The target was SsgA, a sporulation and cell division protein from Streptomyces: MRDPVTSWNETRPARGDLCPRLTLTVLVLVDGEAVPFHTRFDYDRDDPLAVRMAFLDAPDPARPWVFSRDLLYAGLHAPAGDGAVRVRPPCRCHSPTMARILLHGGRSAAALYVPAAELHDWLEGTYAAVRAGEEASRLRVDDMLRRLVRGG

The starting design was a 92-residue minibinder: MKVSEEMKEKIAEKVKELVKKYLEEKGNKDVHVEVYVDSLKYEDLEGDGISLLIEIFYYDKNGKPKPKLMNVNLPPNFTLEEVEEKVLKALQ

The predicted pose of the binder on its target:
Amino acid sequence: MRDPVTSWNETRPARGDLCPRLTLTVLVLVDGEAVPFHTRFDYDRDDPLAVRMAFLDAPDPARPWVFSRDLLYAGLHAPAGDGAVRVRPPCRCHSPTMARILLHGGRSAAALYVPAAELHDWLEGTYAAVRAGEEASRLRVDDMLRRLVRGG
Amino acid sequence: MKVSEEMKEKIAEKVKELVKKYLEEKGNKDVHVEVYVDSLKYEDLEGDGISLLIEIFYYDKNGKPKPKLMNVNLPPNFTLEEVEEKVLKALQ
């Protein structure tokens, strides 16, 4: 069943053994009723401070939304963030199972209701891949400085 | 014309009270309101206005859960009365 044709016609799936992609239904509230969206969370070890969320249902796949990994994780346990991005844990006053990501752009606002347990477990996987406090070693600062000094 | 953090807290508390009262008087139950106040710059105006994010959750008279989000903005030199009027208008 080995077939050389496989190499020409396939998009290789993301490596997922330490940090697989997470697909979730996220409820988006802007004005009126909340609307469900299929979303995908990604974590790239080479950009270790960030978590990327993409809306899979968008007619023109937008650039992923980028969140601080630590902000999301902290907000699952206690209110975190201020200004443009606030994250709030599940509570009986809103939802016992959903975290809220509150986005405030000055002239616009949205709330994202995200299944908290699934996001939490996934974030734990990202910390297993790149531990808290070890993110700087993943940025390869010496290699970046070497490239800049040598002119390219 | 910078809005102090103390002033933001006072506005948030007054708006929370106003929204909660309004919704309770309509027969809604278990009303929870959080209000976040940030400075907002208006093009060509001196000083800062404010932007309110108002996060609401309640159960209506039929027991149906109702999450609601409002964004209310005021230009510089606003009064608390103007804030309350605009919030009430947004609730309607």

The site comprised target strands bearing R86, R88, R100, L102 and H104, flanked by loops around H94 and G106. The binder met it with three strands: the first carried Y36 and D38, the second S51, L53, E55 and F57, and the third L69, N71 and N73. All structures were computed rather than measured, as were the effects of the swaps. Each trial was compared with the reference, the best design up to that point.

Trial 1, L40K, scored above the starting design. Leucine in the binder's first strand had only grazed target G106, whereas lysine hydrogen-bonded to its backbone. Nearby, binder N71 gained a bond to the G105 backbone, while S51 lost its bond to G106. A long polar side chain probably suited this loop's exposed backbone better than leucine did. This design became the reference.

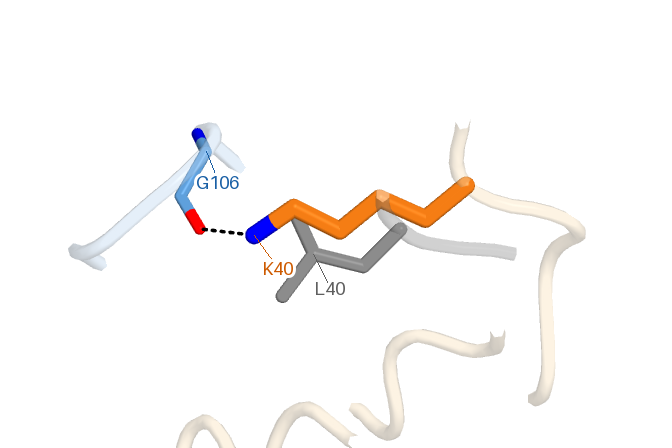
L40K beside target G106, with the old side chain in gray, the new one in orange and target residues in blue. Here and below, any dashes link polar atoms that lie close in one sampled model; a bond that most other predictions lack is treated as absent in the text.

Trial 2, D38H+S51L+L53G, scored far below the reference. H38 still bonded to target H104 but lacked the aspartate's salt bridge to R86. L51 traded serine's hydrogen bond to H104 for contact with R107 and S108, and G53 had no side chain to rest on H104. Any of these losses could have contributed.

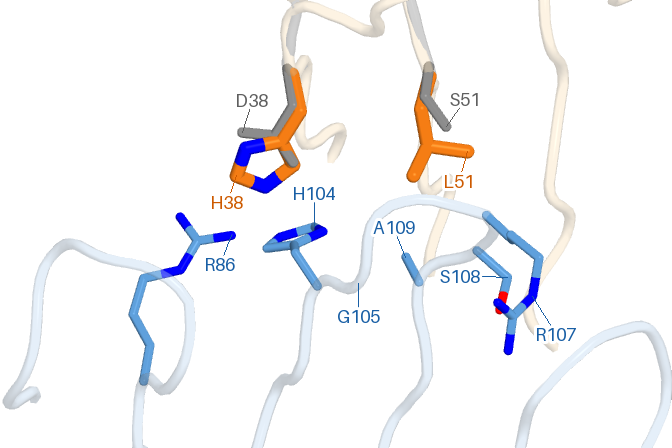
S51L and D38H near target R86, H104, R107 and S108, with the old binder laid onto the new pose.

In trial 3, Y36F+K40Q+P67K scored above the reference. F36 gave up tyrosine's hydrogen bond to target R88 but kept the ring against R86, R88 and L102. Q40 lost the bond to G106. In the third strand, P67 had rested on target L29, while K67 bonded to S95 and lay against Y113. Binder E55 and F57 also gained contacts with Y113. This new cluster may have outweighed the lost bonds, though no single swap could be credited. All three were carried into the new reference.

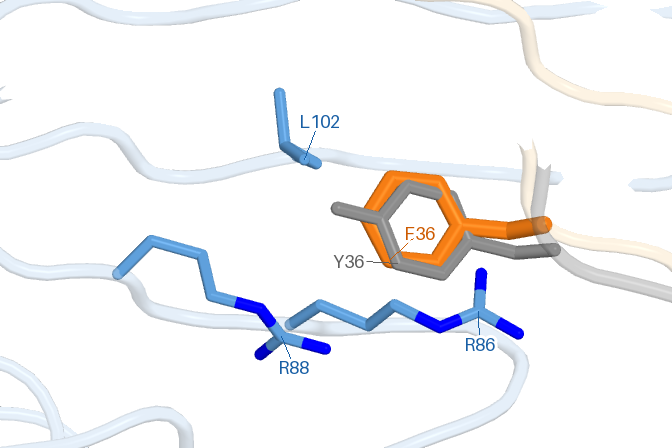
Y36F among target R86, R88 and L102.

Trial 4, L53Y, scored far below the reference. Leucine in the second strand had lain against target H104; with tyrosine, the binder could not be placed reliably at all. The larger ring probably did not fit the available space.

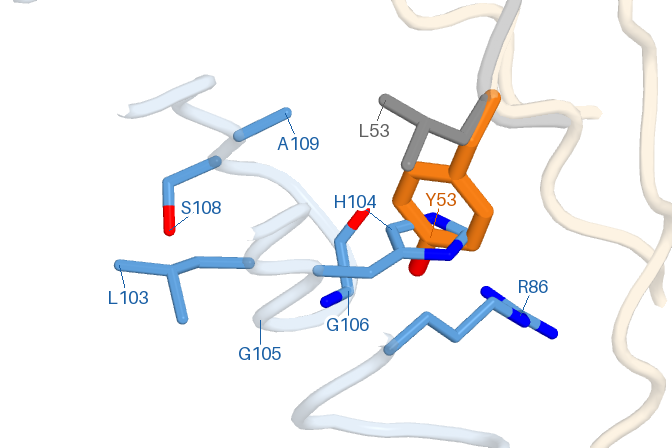
L53Y near target R86, H104 and A109, with the variant laid onto the earlier design's pose.

E55R, in trial 5, fell far below the reference and left the binder's position uncertain. The glutamate had formed a salt bridge with target R100, touched L102 and hydrogen-bonded to Y113. Arginine removed the complementary charge and presumably added repulsion from R100.

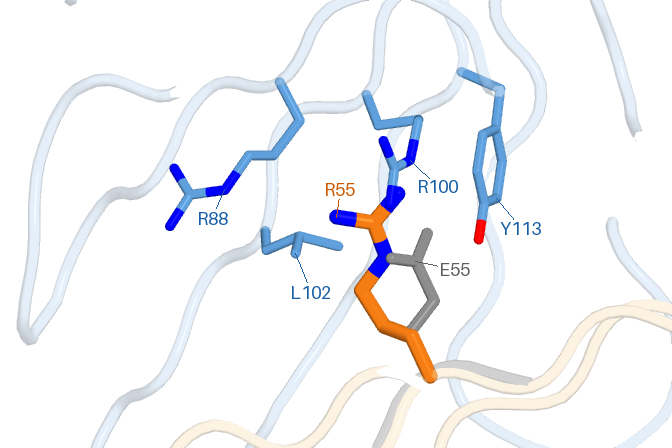
E55R near target R88, R100, L102 and Y113, with the variant laid onto the earlier design's pose.

Trial 6, S51M, scored below the reference. Serine had hydrogen-bonded to both target H104 and the G106 backbone, while methionine simply leaned on H104. Nonpolar contact apparently could not replace a small hydroxyl bridging two polar partners.

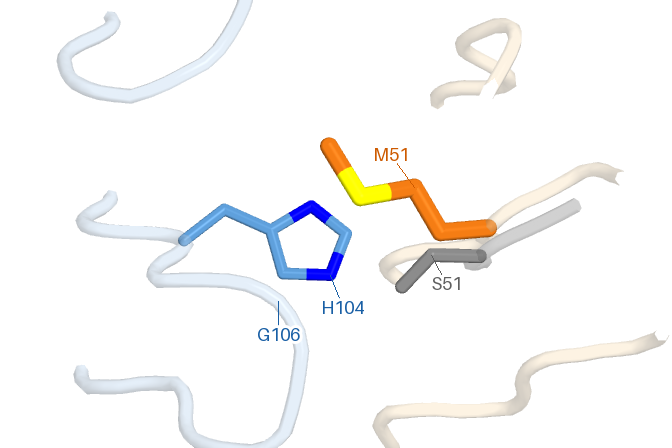
S51M beside target H104 and G106.

Trial 7 combined D30G+D38E+E55D and scored far below the reference. Both acid swaps kept their salt bridges, to target R86 and R100 respectively. However, the longer E38 lost the hydrogen bond to H104, and the shorter D55 lost the one to Y113. In a binder loop, G30 no longer made the backbone bond to target H94. Preserving both charges was not enough, perhaps because side-chain reach also mattered, although the glycine could have shared the blame.

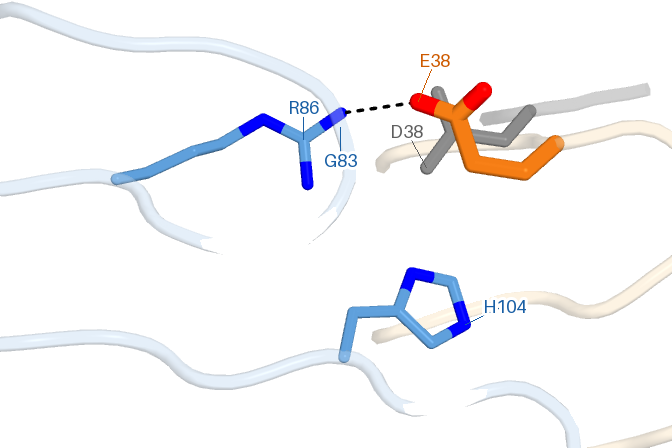
D38E near target G83, R86 and H104.

With L52H+L53Y+E55V, trial 8 scored far below the reference, and no dependable complex emerged. Binder L52 had only brushed target H104, but valine removed the acid facing R100, and L53Y had already been enough to unsettle the complex by itself. The effect of H52 could not be separated out.

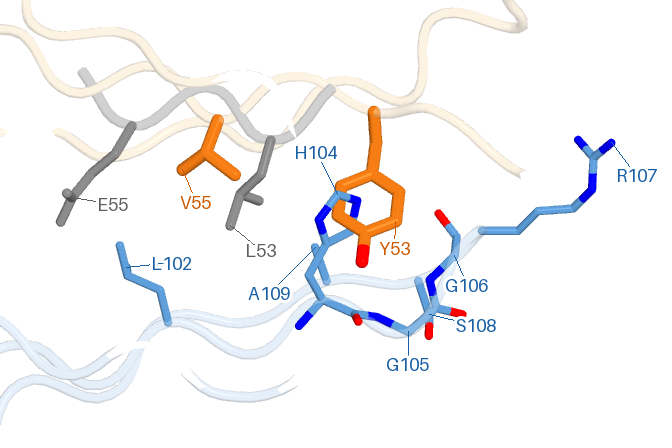
L53Y and E55V near target L102, H104 and the G106 loop, with the variant laid onto the earlier design's pose.

Trial 9, L52M+F57L+Y58E, came out far below the reference. Binder positions 52 and 58 made little or no target contact before or after. F57 had spanned target H94, R100 and Y113, whereas leucine reached only C93 and H94. Losing the ring was a plausible cause, but the other swaps might also have disturbed the binder's own strand.

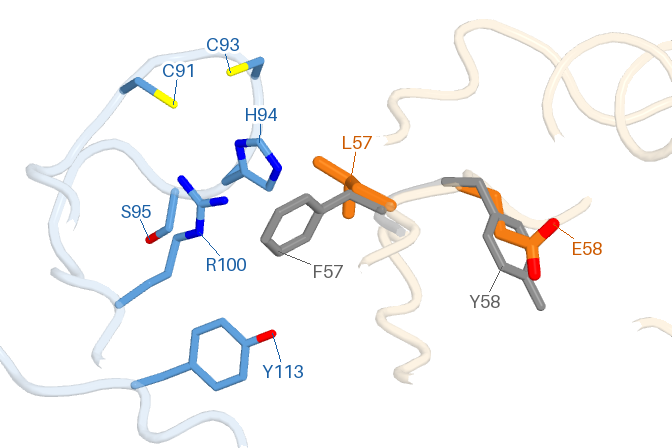
F57L and Y58E near target C93, H94, R100 and Y113.

In trial 10, L53S+F57K+Y58H scored far below the reference, with no convincing placement on the target. Serine removed the nonpolar bulk against target H104, and lysine replaced the ring beside R100 with a like charge. Either could have hurt, while Y58 had been only at the fringe of H94.

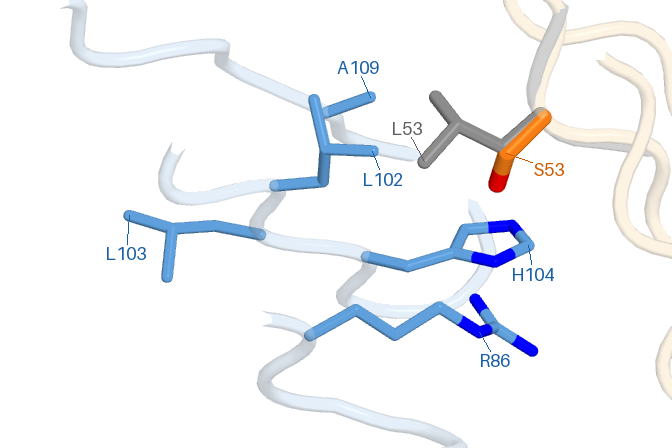
L53S near target L102, H104 and A109, with the variant laid onto the earlier design's pose.

Trial 11 changed F57T alone and scored below the reference. Threonine still touched target H94 and added a hydrogen bond to the C93 backbone, but it lost R100 and Y113. This suggested that a broad ring covering several residues was worth more here than one new polar bond.

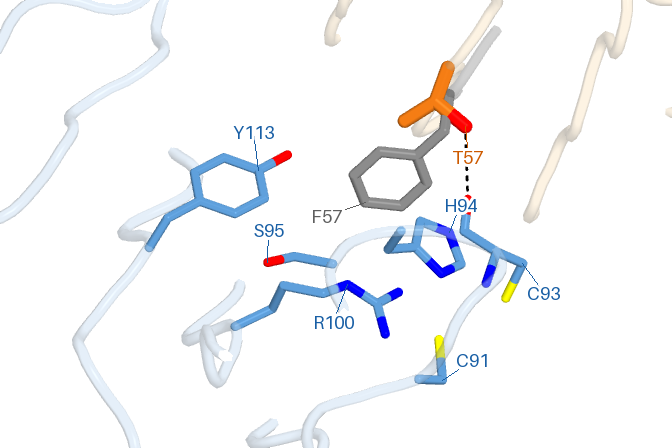
F57T near target C93, H94, R100 and Y113.

S51A+L53I+K68R, in trial 12, also scored below the reference. I53 kept the contact with target H104, and binder position 68 stayed at the edge of L29. Alanine lost both of serine's hydrogen bonds, and binder N71 lost its bond to H104 too. The missing hydroxyl fitted the result for S51M, though isoleucine's different shape might have contributed.

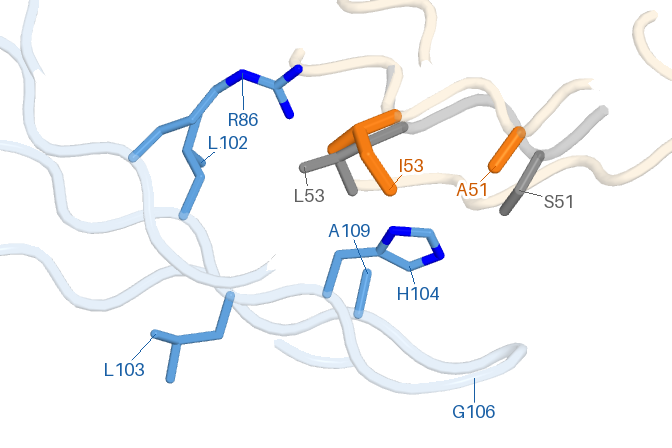
L53I and S51A near target L102, H104 and G106.

Trial 13, N73E, scored about level with the reference, which was retained. Asparagine in the third strand had skimmed target G106 and R107. Glutamate lay against R107 but formed no salt bridge, so the opposite charges seemed to offer little at this edge of the site.

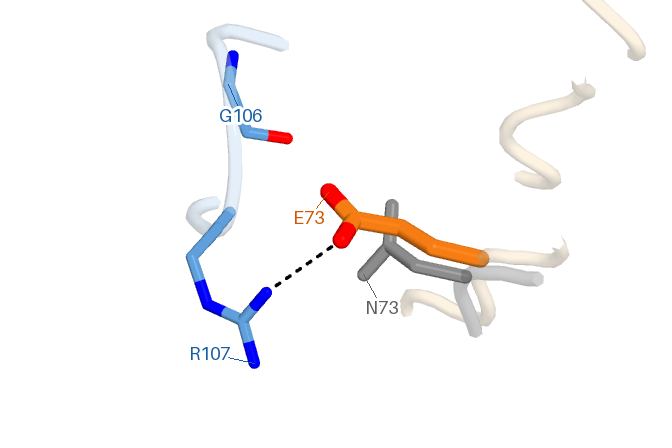
N73E beside target G106 and R107.

Trial 14, E55N, scored far below the reference, and the binder again had no reliable position. Asparagine is polar but neutral and shorter than glutamate, so it could not form the salt bridge to target R100. Repulsion was therefore not needed to explain the result for E55R: losing glutamate's charge and reach appeared sufficient.

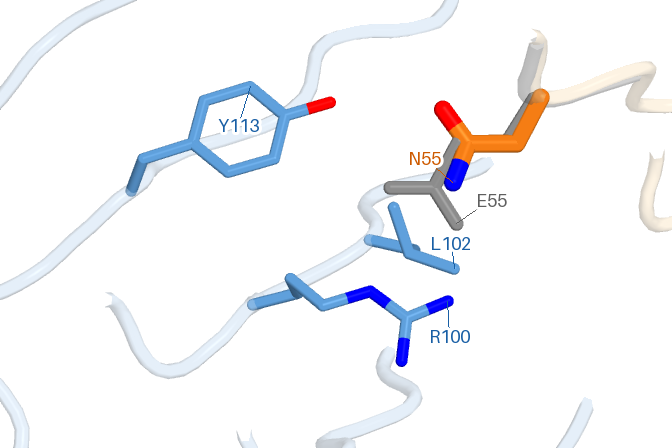
E55N near target R100, L102 and Y113, with the variant laid onto the earlier design's pose.

Trial 15, D38N+E55R+F57I, landed far below the reference without a trustworthy complex. It removed the acids paired with target R86 and R100, along with the ring against H94 and Y113. Since E55R alone had done as much, this revealed little about the other swaps.

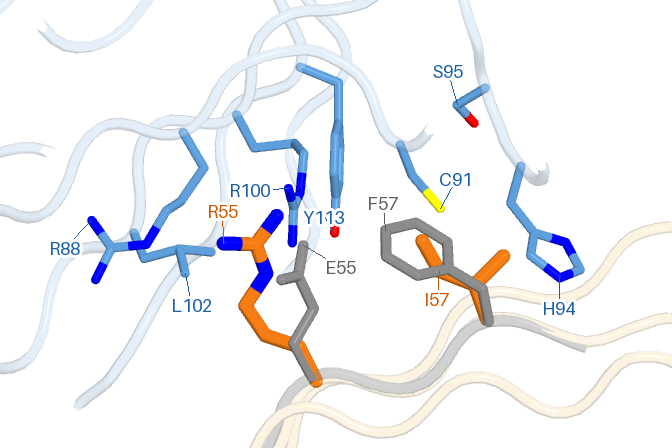
E55R and F57I near target H94, R100, L102 and Y113, with the variant laid onto the earlier design's pose.

In trial 16, F36D scored far below the reference. Aspartate formed salt bridges with both target R86 and R88, and binder E34 added another to R88. Yet position 36 no longer packed against R88 or L102. A ring covering the leucine and the arginine side chains apparently served better than charge pairs, which must compete with water.

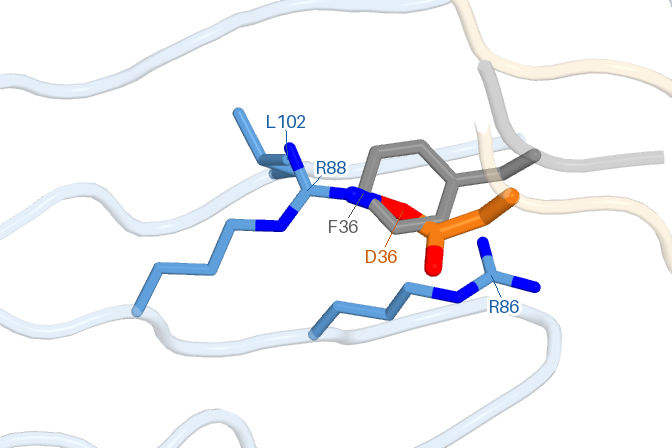
F36D among target R86, R88 and L102.

The best design overall was that of trial 3, which differed from the start by Y36F+L40Q+P67K, scored above it and had a confidently predicted interface: MKVSEEMKEKIAEKVKELVKKYLEEKGNKDVHVEVFVDSQKYEDLEGDGISLLIEIFYYDKNGKPKKKLMNVNLPPNFTLEEVEEKVLKALQ

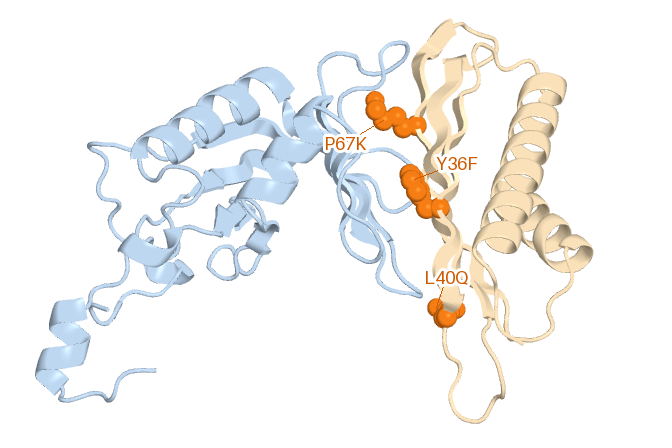
The whole final complex, with the target in pale blue, the binder in pale orange and the side chains that differ from the start as orange spheres.

The predictions favored a binder with acids and aromatic rings in specific places along its first two strands. Position 55 called for glutamate, reaching target R100 and Y113. Aspartate at 38 paired with R86 and H104, though it was never changed alone. Rings were favored at 36, over R86, R88 and L102, and at 57, against H94, R100 and Y113. Beside H104, the preferred residues were a medium-sized leucine at 53 and a hydrogen-bonding serine at 51. Polar side chains at 40 and lysine at 67 accompanied the gains, while position 73 tolerated an acid. The changes to avoid were a neutral or positive residue at 55, a bulky ring at 53, a nonpolar residue at 51, and trading either aromatic ring for a small polar side chain, even one that made new bonds.